# A nanobody against a PqqD family chaperone

The starting design is a 113-residue nanobody set against a largely helical surface of its target, a bacterial PqqD family chaperone from lasso peptide biosynthesis. All structures and outcomes here come from computer prediction, and real binding may differ.

Target sequence: MDGEKVMLNIEKGKYYNLGELGGSIWDLMIEPITFDQLVNKLLTQYDVDKEVCVVQVTDFLTQLNDEGLMKIVDNRNS

Starting nanobody: DVQLQASGGGSVQAGGSLRLSCVASQNISDLGTMGWYRQVPGSQRERVALIYDDVTNYAGSVEGRFTISRDNAKNSIYLQMNNLKPEDSAVYYCRAETFRSYWGQGTQVTVSS

Predicted structure:
Amino acid sequence: MDGEKVMLNIEKGKYYNLGELGGSIWDLMIEPITFDQLVNKLLTQYDVDKEVCVVQVTDFLTQLNDEGLMKIVDNRNS
Amino acid sequence: DVQLQASGGGSVQAGGSLRLSCVASQNISDLGTMGWYRQVPGSQRERVALIYDDVTNYAGSVEGRFTISRDNAKNSIYLQMNNLKPEDSAVYYCRAETFRSYWGQGTQVTVSS
């Protein structure tokens, strides 16, 4: 079961540089994606520890959420 | 929505221990990251511990003293706080974080010197 899917709300478009992975997280979130999918893709694409990846993704998503830069896509439609 | 209920706070002397509990209204294996935050009046909440799958992370100020754990069968996370210091005094909140943030009610921890 995939979790909720979320994508960037580009119309509010601010860019944040949150460490090494921030740009990659942003690019992966242009299309709908789940939290688990995002983490797994980053671990596949980068030589990064899972702990570092989880922390950076969590912090980046918290900042996006606080700024209203995400929208939730109904995962029944994916 | 996910409801979170934190408990286990109280007063202890420096060097003491407390264990905080947070019970979720939904299966926590379906939630992403969960964690513990703390806040003193006039400051922003700070994350002290985070757990996701088999991963944990701690703020430097609590590393080696605090342990976060998870019990999926009880829909709960815990924070074991050892060797408490007066600067650990704060309201502690549990959080479930995927793409939405869910916060529990705070539980007060007071550490006297």
């Amino acid at each position: 079961m995939d979790g909720e899917k979320v994508m960037l709300n580009i119309e509010k478009g601010k860019y944040y540089n949150l460490g090494e992975l921030g740009g990659s997280i942003w690019d992966l979130m242009i299309e709908p994606i789940t939290f688990d999918q995002l983490v797994n893709k980053l671990l596949t694409q980068y030589d990064v520890d899972k702990e570092v990846c989880v922390v950076q993704v969590t912090d980046f998503l918290t900042q996006l959420n606080d700024e209203g830069l995400m929208k939730i896509v109904d995962n029944r439609n994916s | 929505d996910v409801q979170l209920q934190a408990s286990g706070g109280g007063s202890v002397q420096a060097g003491g221990s407390l264990r905080l509990s947070c019970v979720a209204s939904q299966n926590i294996s379906d939630l992403g990251t969960m964690g513990w935050y703390r806040q003193v009046p006039g400051s922003q909440r700070e994350r002290v511990a985070l757990i996701y799958d088999d991963v944990t992370n701690y703020a430097g100020s609590v590393e080696g003293r605090f342990t976060i754990s998870r019990d999926n069968a009880k829909n709960s996370i815990y924070l074991q706080m050892n060797n408490l210091k007066p600067e650990d005094s704060a309201v502690y909140y549990c959080r479930a974080e995927t793409f939405r943030s869910y916060w529990g009610q705070g539980t007060q921890v007071t550490v006297s010197s």

Numbering runs sequentially along each chain, not by an antibody scheme. The binder's CDR2 makes many of the contacts: Y52 lies against target F35, K50 and V54 and hydrogen-bonds to D36, while binder D53 and D54 form salt bridges with target K50. Binder T33 and L50 meet target T58, and framework R47 pairs with target D59. In CDR3, F99 rests on a mostly hydrophobic patch that includes target F35, L61 and M70.

Each round mutates the binder and compares the result with the parent sequence, meaning the best design so far.

## The CDR3 edge and the CDR2 face

Round 1 makes R100Y in CDR3, where the arginine forms a salt bridge with target E4. The predicted outcome for engagement of the target is an improvement, and the mutation is carried forward. Y100 packs on target M70 and hydrogen-bonds to D74. Tyrosine probably suits this spot because it offers a ring to the methionine and a hydroxyl to the acid.

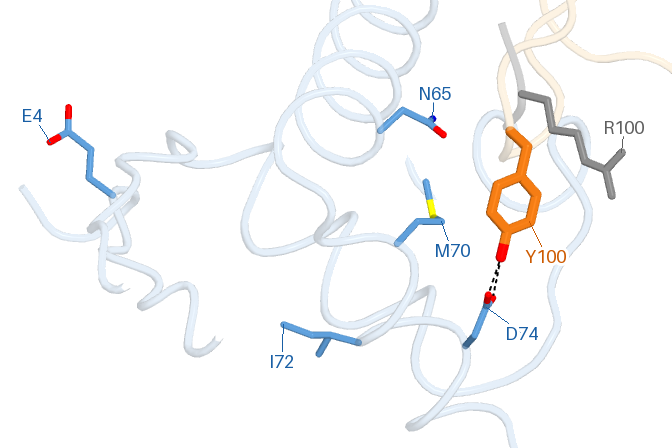
R100Y near target E4, M70 and D74, with the old side chain gray, the new one orange and target residues blue. These views use one predicted model apiece and draw its polar contacts as dashes; the text goes by what most predictions agree on, which may be fewer bonds.

Round 2 combines G32M, Y52H and T56D. G32 grazes target F35, T56 grazes target E51, and Y52 holds its place among target F35, D36, K50 and V54. Predicted binding moves sharply downward, and the parent stays. No reliable pose emerges. Losing the tyrosine's packing is one plausible cause, but the three mutations cannot be separated.

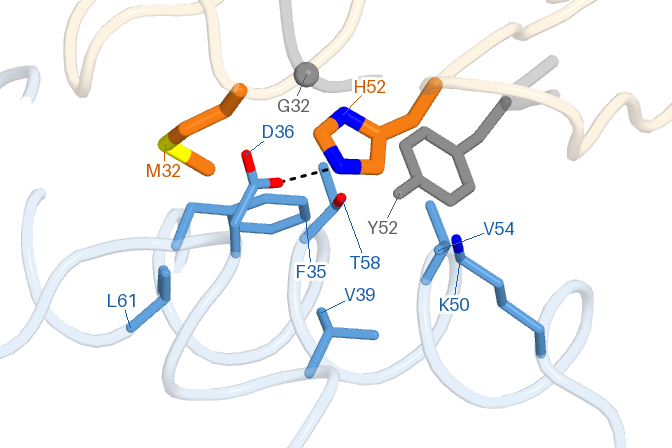
Y52H and G32M near target F35, D36, K50 and V54.

Round 3 pairs S29N, at a position without steady contact, with L50Y, whose leucine packs on target T58. When they enter the parent sequence, predicted binding declines, so neither is kept. N29 only brushes target D36, and Y50 brushes target V54 and V55. Binder N57 also loses its contacts with target E51 and V55, suggesting that the bulky ring may unsettle CDR2.

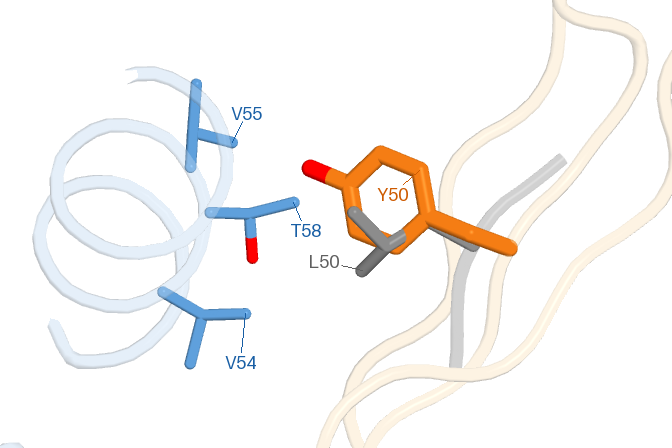
L50Y beside target V54, V55 and T58.

Round 4 brings T33K, Y52H and F99R. T33 hydrogen-bonds to target T58, Y52 sits as before, and F99 covers target M29, I33, T34, F35, L38 and L61. Predicted binding is greatly weakened, and the set is dropped. The complex has no dependable pose. Arginine would be an awkward guest in that greasy patch, though either other mutation could be responsible.

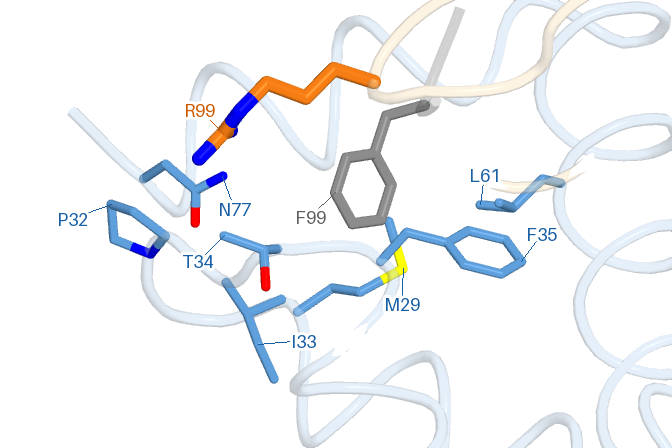
F99R, laid onto the earlier design's pose, near target M29, I33, F35 and L61.

## Around target L61 and N65

Round 5 tries L50M, E97T and S101T. L50 rests on target T58, E97 packs on target L61 and hydrogen-bonds to N65, and S101 skims that same asparagine. This sequence is predicted to bind about as tightly as the parent, which stays. M50 spreads over target V54, V55 and T58, T97 keeps the L61 contact, and T101 packs on target N65 and bonds to it through the backbone. These positions appear tolerant, although gains and losses could be cancelling.

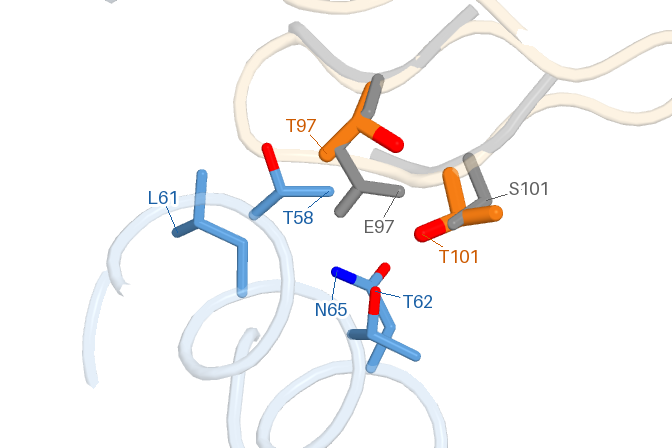
E97T and S101T near target L61, T62 and N65.

Round 6 makes Y52T and F99L, replacing two aromatics that both touch target F35. The computed outcome is a large loss, and the parent is retained. No trustworthy pose is found. All three variants that replace Y52 have lost their pose, which points to that tyrosine, although none changes it alone.

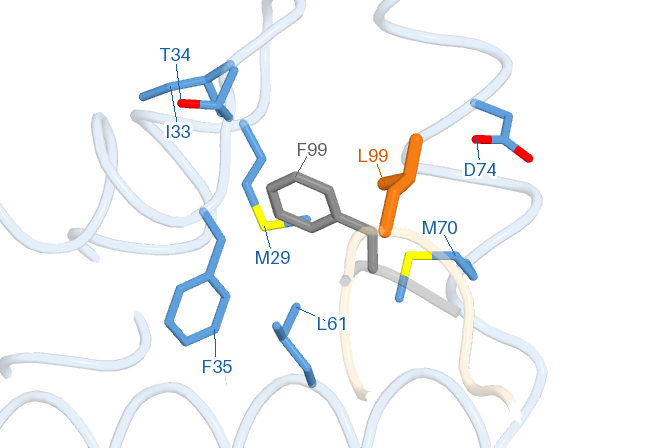
F99L, laid onto the earlier design's pose, near target I33, F35, L61 and M70.

Round 7 combines L31F, E97I and F99P. L31 has no steady contact, E97 meets target L61 and N65, and F99 fills the hydrophobic patch. Predicted binding moves strongly upward, and all three join the parent sequence. F31 brushes target D36, I97 packs on target L61 and T62, and P99 touches target L61 while keeping the backbone hydrogen bond to N65. Binder R95 gains a salt bridge with target D66. Isoleucine plausibly suits the nonpolar surface better than glutamate, and proline may stiffen the loop, but the credit belongs to the set. A large ring at position 99 is evidently dispensable here.

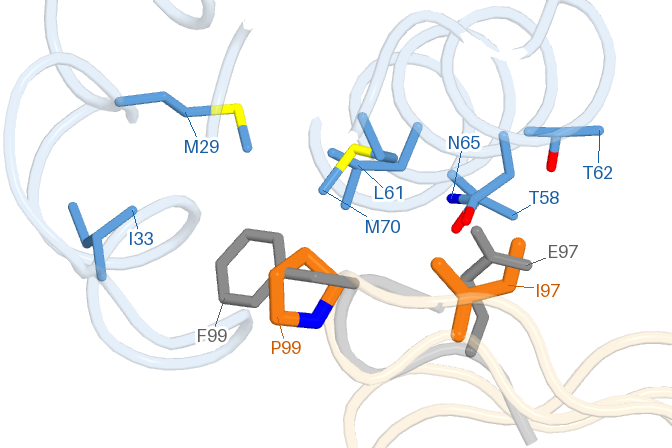
F99P and E97I near target L61, T62, N65 and M70.

Round 8 tests Y100K alone, replacing the tyrosine that lies on target M70 and D74. With it, predicted binding declines steeply, so Y100 stays. K100 merely grazes target I72, and the bridge from binder R95 to target D66 disappears. Lysine could in principle pair with target D74, but it does not here, so positive charge seems a poor substitute for the ring and hydroxyl.

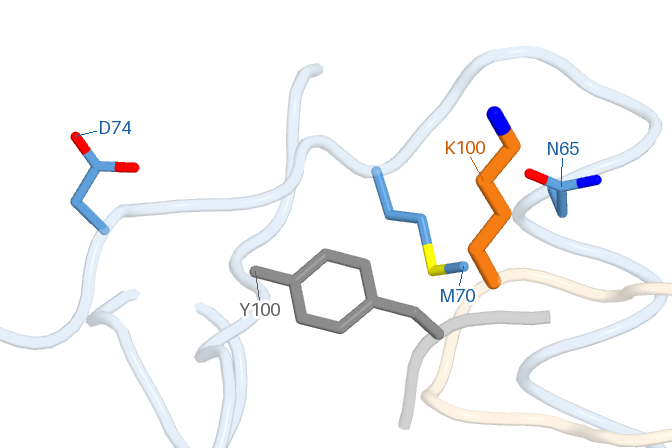
Y100K near target N65, M70 and D74.

## The flanks of CDR1 and CDR2

Round 9 makes N57H, where the asparagine hydrogen-bonds to target E51 and packs on target V55. Predicted binding is left essentially unchanged, and the parent stands. Histidine makes the same two contacts, probably because its ring nitrogen can donate a hydrogen bond much as the amide does.

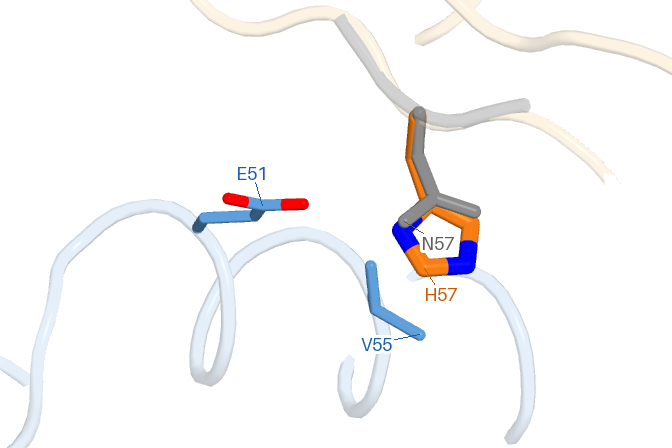
N57H beside target E51 and V55.

Round 10 introduces G32Q at the CDR1 glycine that skims target F35. The sequence is predicted to bind far more loosely and is set aside. Q32 does pack on target F35, but binder P99 loses both its packing on target L61 and its backbone bond to N65. Making room for a side chain seems to shift the binder, so a local contact costs others elsewhere.

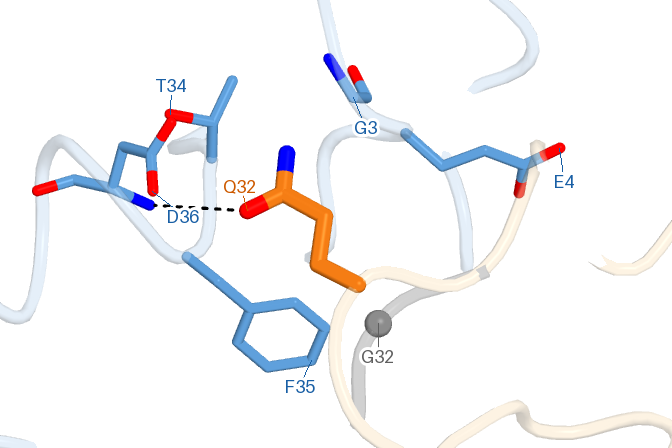
G32Q, with the old binder laid onto the new pose, near target T34, F35 and D36.

Round 11 joins L50Y with R95D. The leucine packs on target T58, and the arginine pairs with target D66. The predicted outcome is a heavy loss, and both are discarded. The pose is too uncertain to read. An aspartate facing target D66 should be repelled, and L50Y also featured in the decline in round 3, so both may contribute.

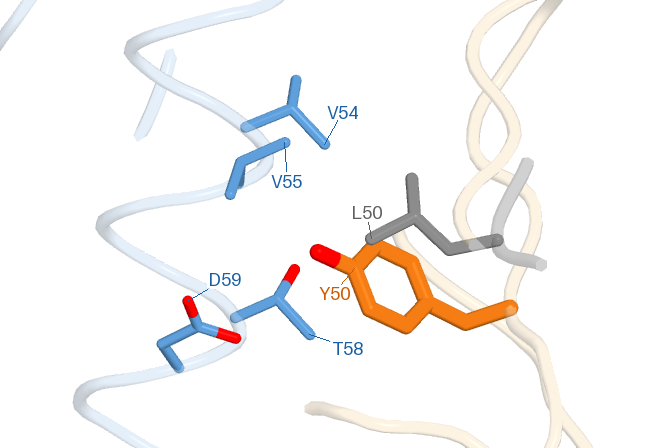
L50Y near target V54, V55, T58 and D59.

## The CDR3 tip and CDR1

Round 12 makes P99F and Y100R, restoring two starting residues. P99 touches target L61 and N65, and Y100 touches target M70 and D74. Predicted binding heads sharply downward, leaving the parent in place. F99 again covers a broad patch, but R100 only skims target N65 and I72, and binder I97 leaves target L61 and T62. The phenylalanine's wider footprint apparently cannot offset what is lost around it.

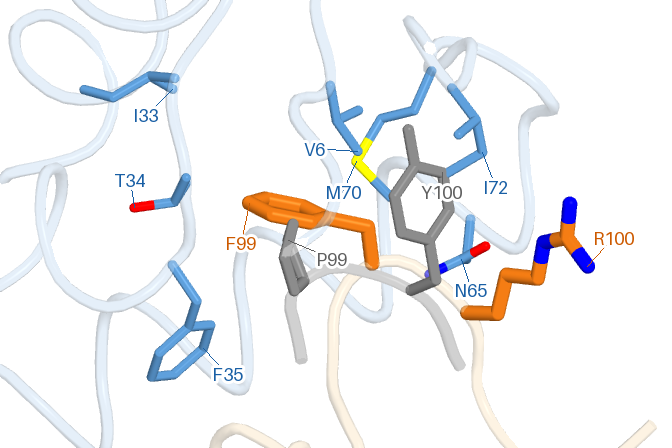
P99F and Y100R near target T34, F35, N65, M70 and I72.

Round 13 pairs F31Y with Y100F. F31 brushes target D36, while Y100 packs on target M70 and hydrogen-bonds to D74. Predicted binding falls a long way, and neither is kept. Y31 finds no steady contact, F100 moves to target V6 and I72, and binder R95 loses its salt bridge. The tyrosine hydroxyl may be what holds the ring at position 100 in place, though F31Y clouds that inference.

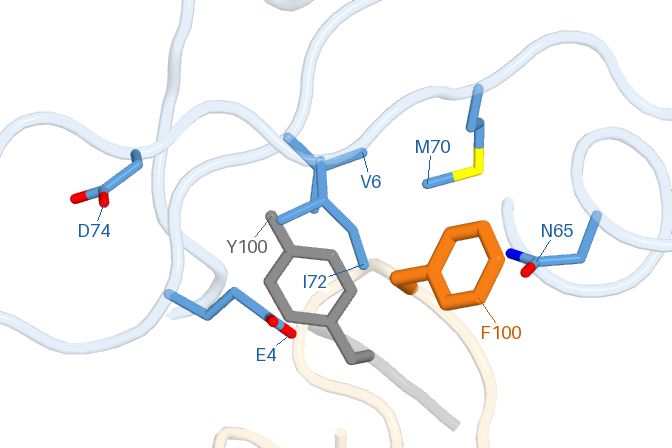
Y100F near target V6, M70, I72 and D74.

Round 14 tests D30S at a CDR1 position with no steady contact. Predicted binding is essentially unaffected, and the parent stays. The serine also makes no lasting contact, which likely explains why removing the charge matters little.

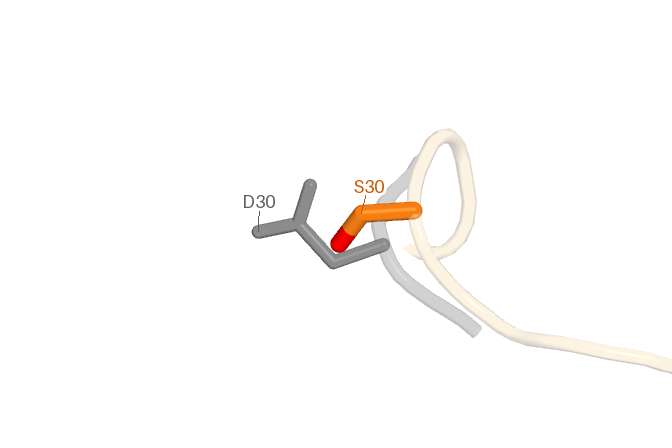
D30S, with no target residue close enough to be drawn.

Round 15 combines S29F with N57H. S29 has no stable contact, and N57 meets target E51 and V55. The sequence is predicted to bind more tightly and becomes the parent. H57 keeps both contacts and F29 makes none, yet binder F31 now packs on target T34 and forms backbone-to-backbone hydrogen bonds with target F35 and D36. Since N57H alone was neutral, S29F may be helping indirectly by reshaping CDR1, possibly in concert with the histidine.

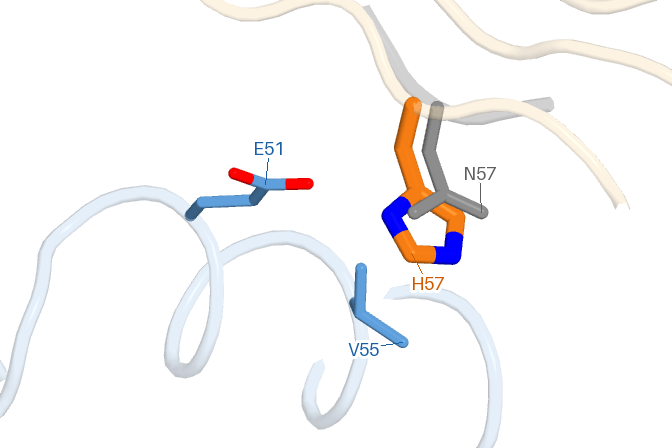
N57H next to target E51 and V55.

Round 16 makes F31I, T56K and Y100V. F31 lies along target T34, F35 and D36, T56 grazes target E51, and Y100 meets target M70 and D74. The predicted outcome is a large loss, so the parent stays. I31 has no steady contact, K56 still only grazes target E51, and V100 packs on target I72 instead. Two likely anchors go at once, and their shares of the loss are unknown.

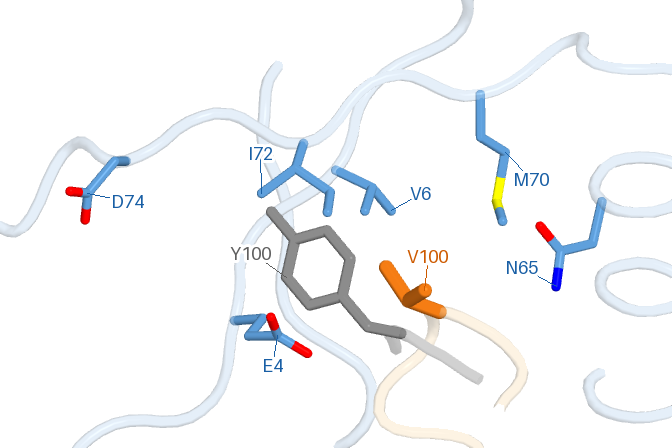
Y100V near target M70, I72 and D74.

## The resulting interface

The best design comes from round 15 and carries S29F, L31F, N57H, E97I, F99P and R100Y. It is predicted to bind far better than the start, with a confidently modelled interface.

Final nanobody: DVQLQASGGGSVQAGGSLRLSCVASQNIFDFGTMGWYRQVPGSQRERVALIYDDVTHYAGSVEGRFTISRDNAKNSIYLQMNNLKPEDSAVYYCRAITPYSYWGQGTQVTVSS

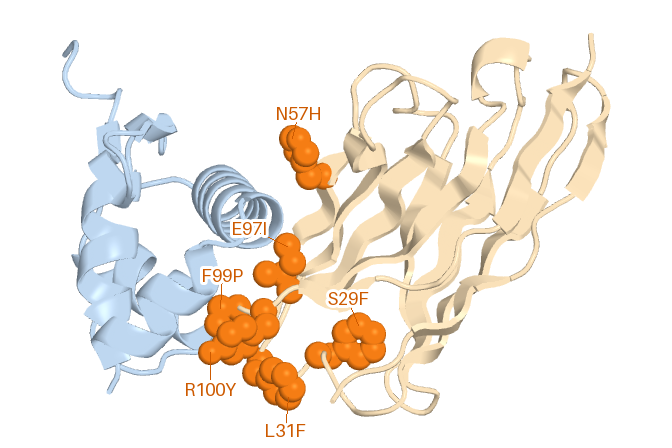
The final complex, with the target pale blue, the binder pale orange and side chains that differ from the start as orange spheres.

For this target, the predictions favor tyrosine at binder position 100, with its ring on target M70 and its hydroxyl available to D74. Beside it they favor compact nonpolar residues, I97 and P99, over target L61, and an arginine at 95 facing target D66. In CDR1 they favor glycine at 32 and phenylalanines at 29 and 31, with the loop's backbone bonded to target F35 and D36.

In CDR2, the favored design keeps Y52 against target F35 and D36, a flexible nonpolar side chain at 50, and a hydrogen-bond donor at 57 for target E51. Binder D53 and D54 still pair with target K50, and binder R47 with target D59, though these were never varied.

The clearest mutations to avoid are Y100K and G32Q, each predicted to be very costly alone. Other replacements of Y100, replacement of Y52 or F31, tyrosine at 50 and an acid at 95 also fare poorly, but that evidence comes only from combined mutations.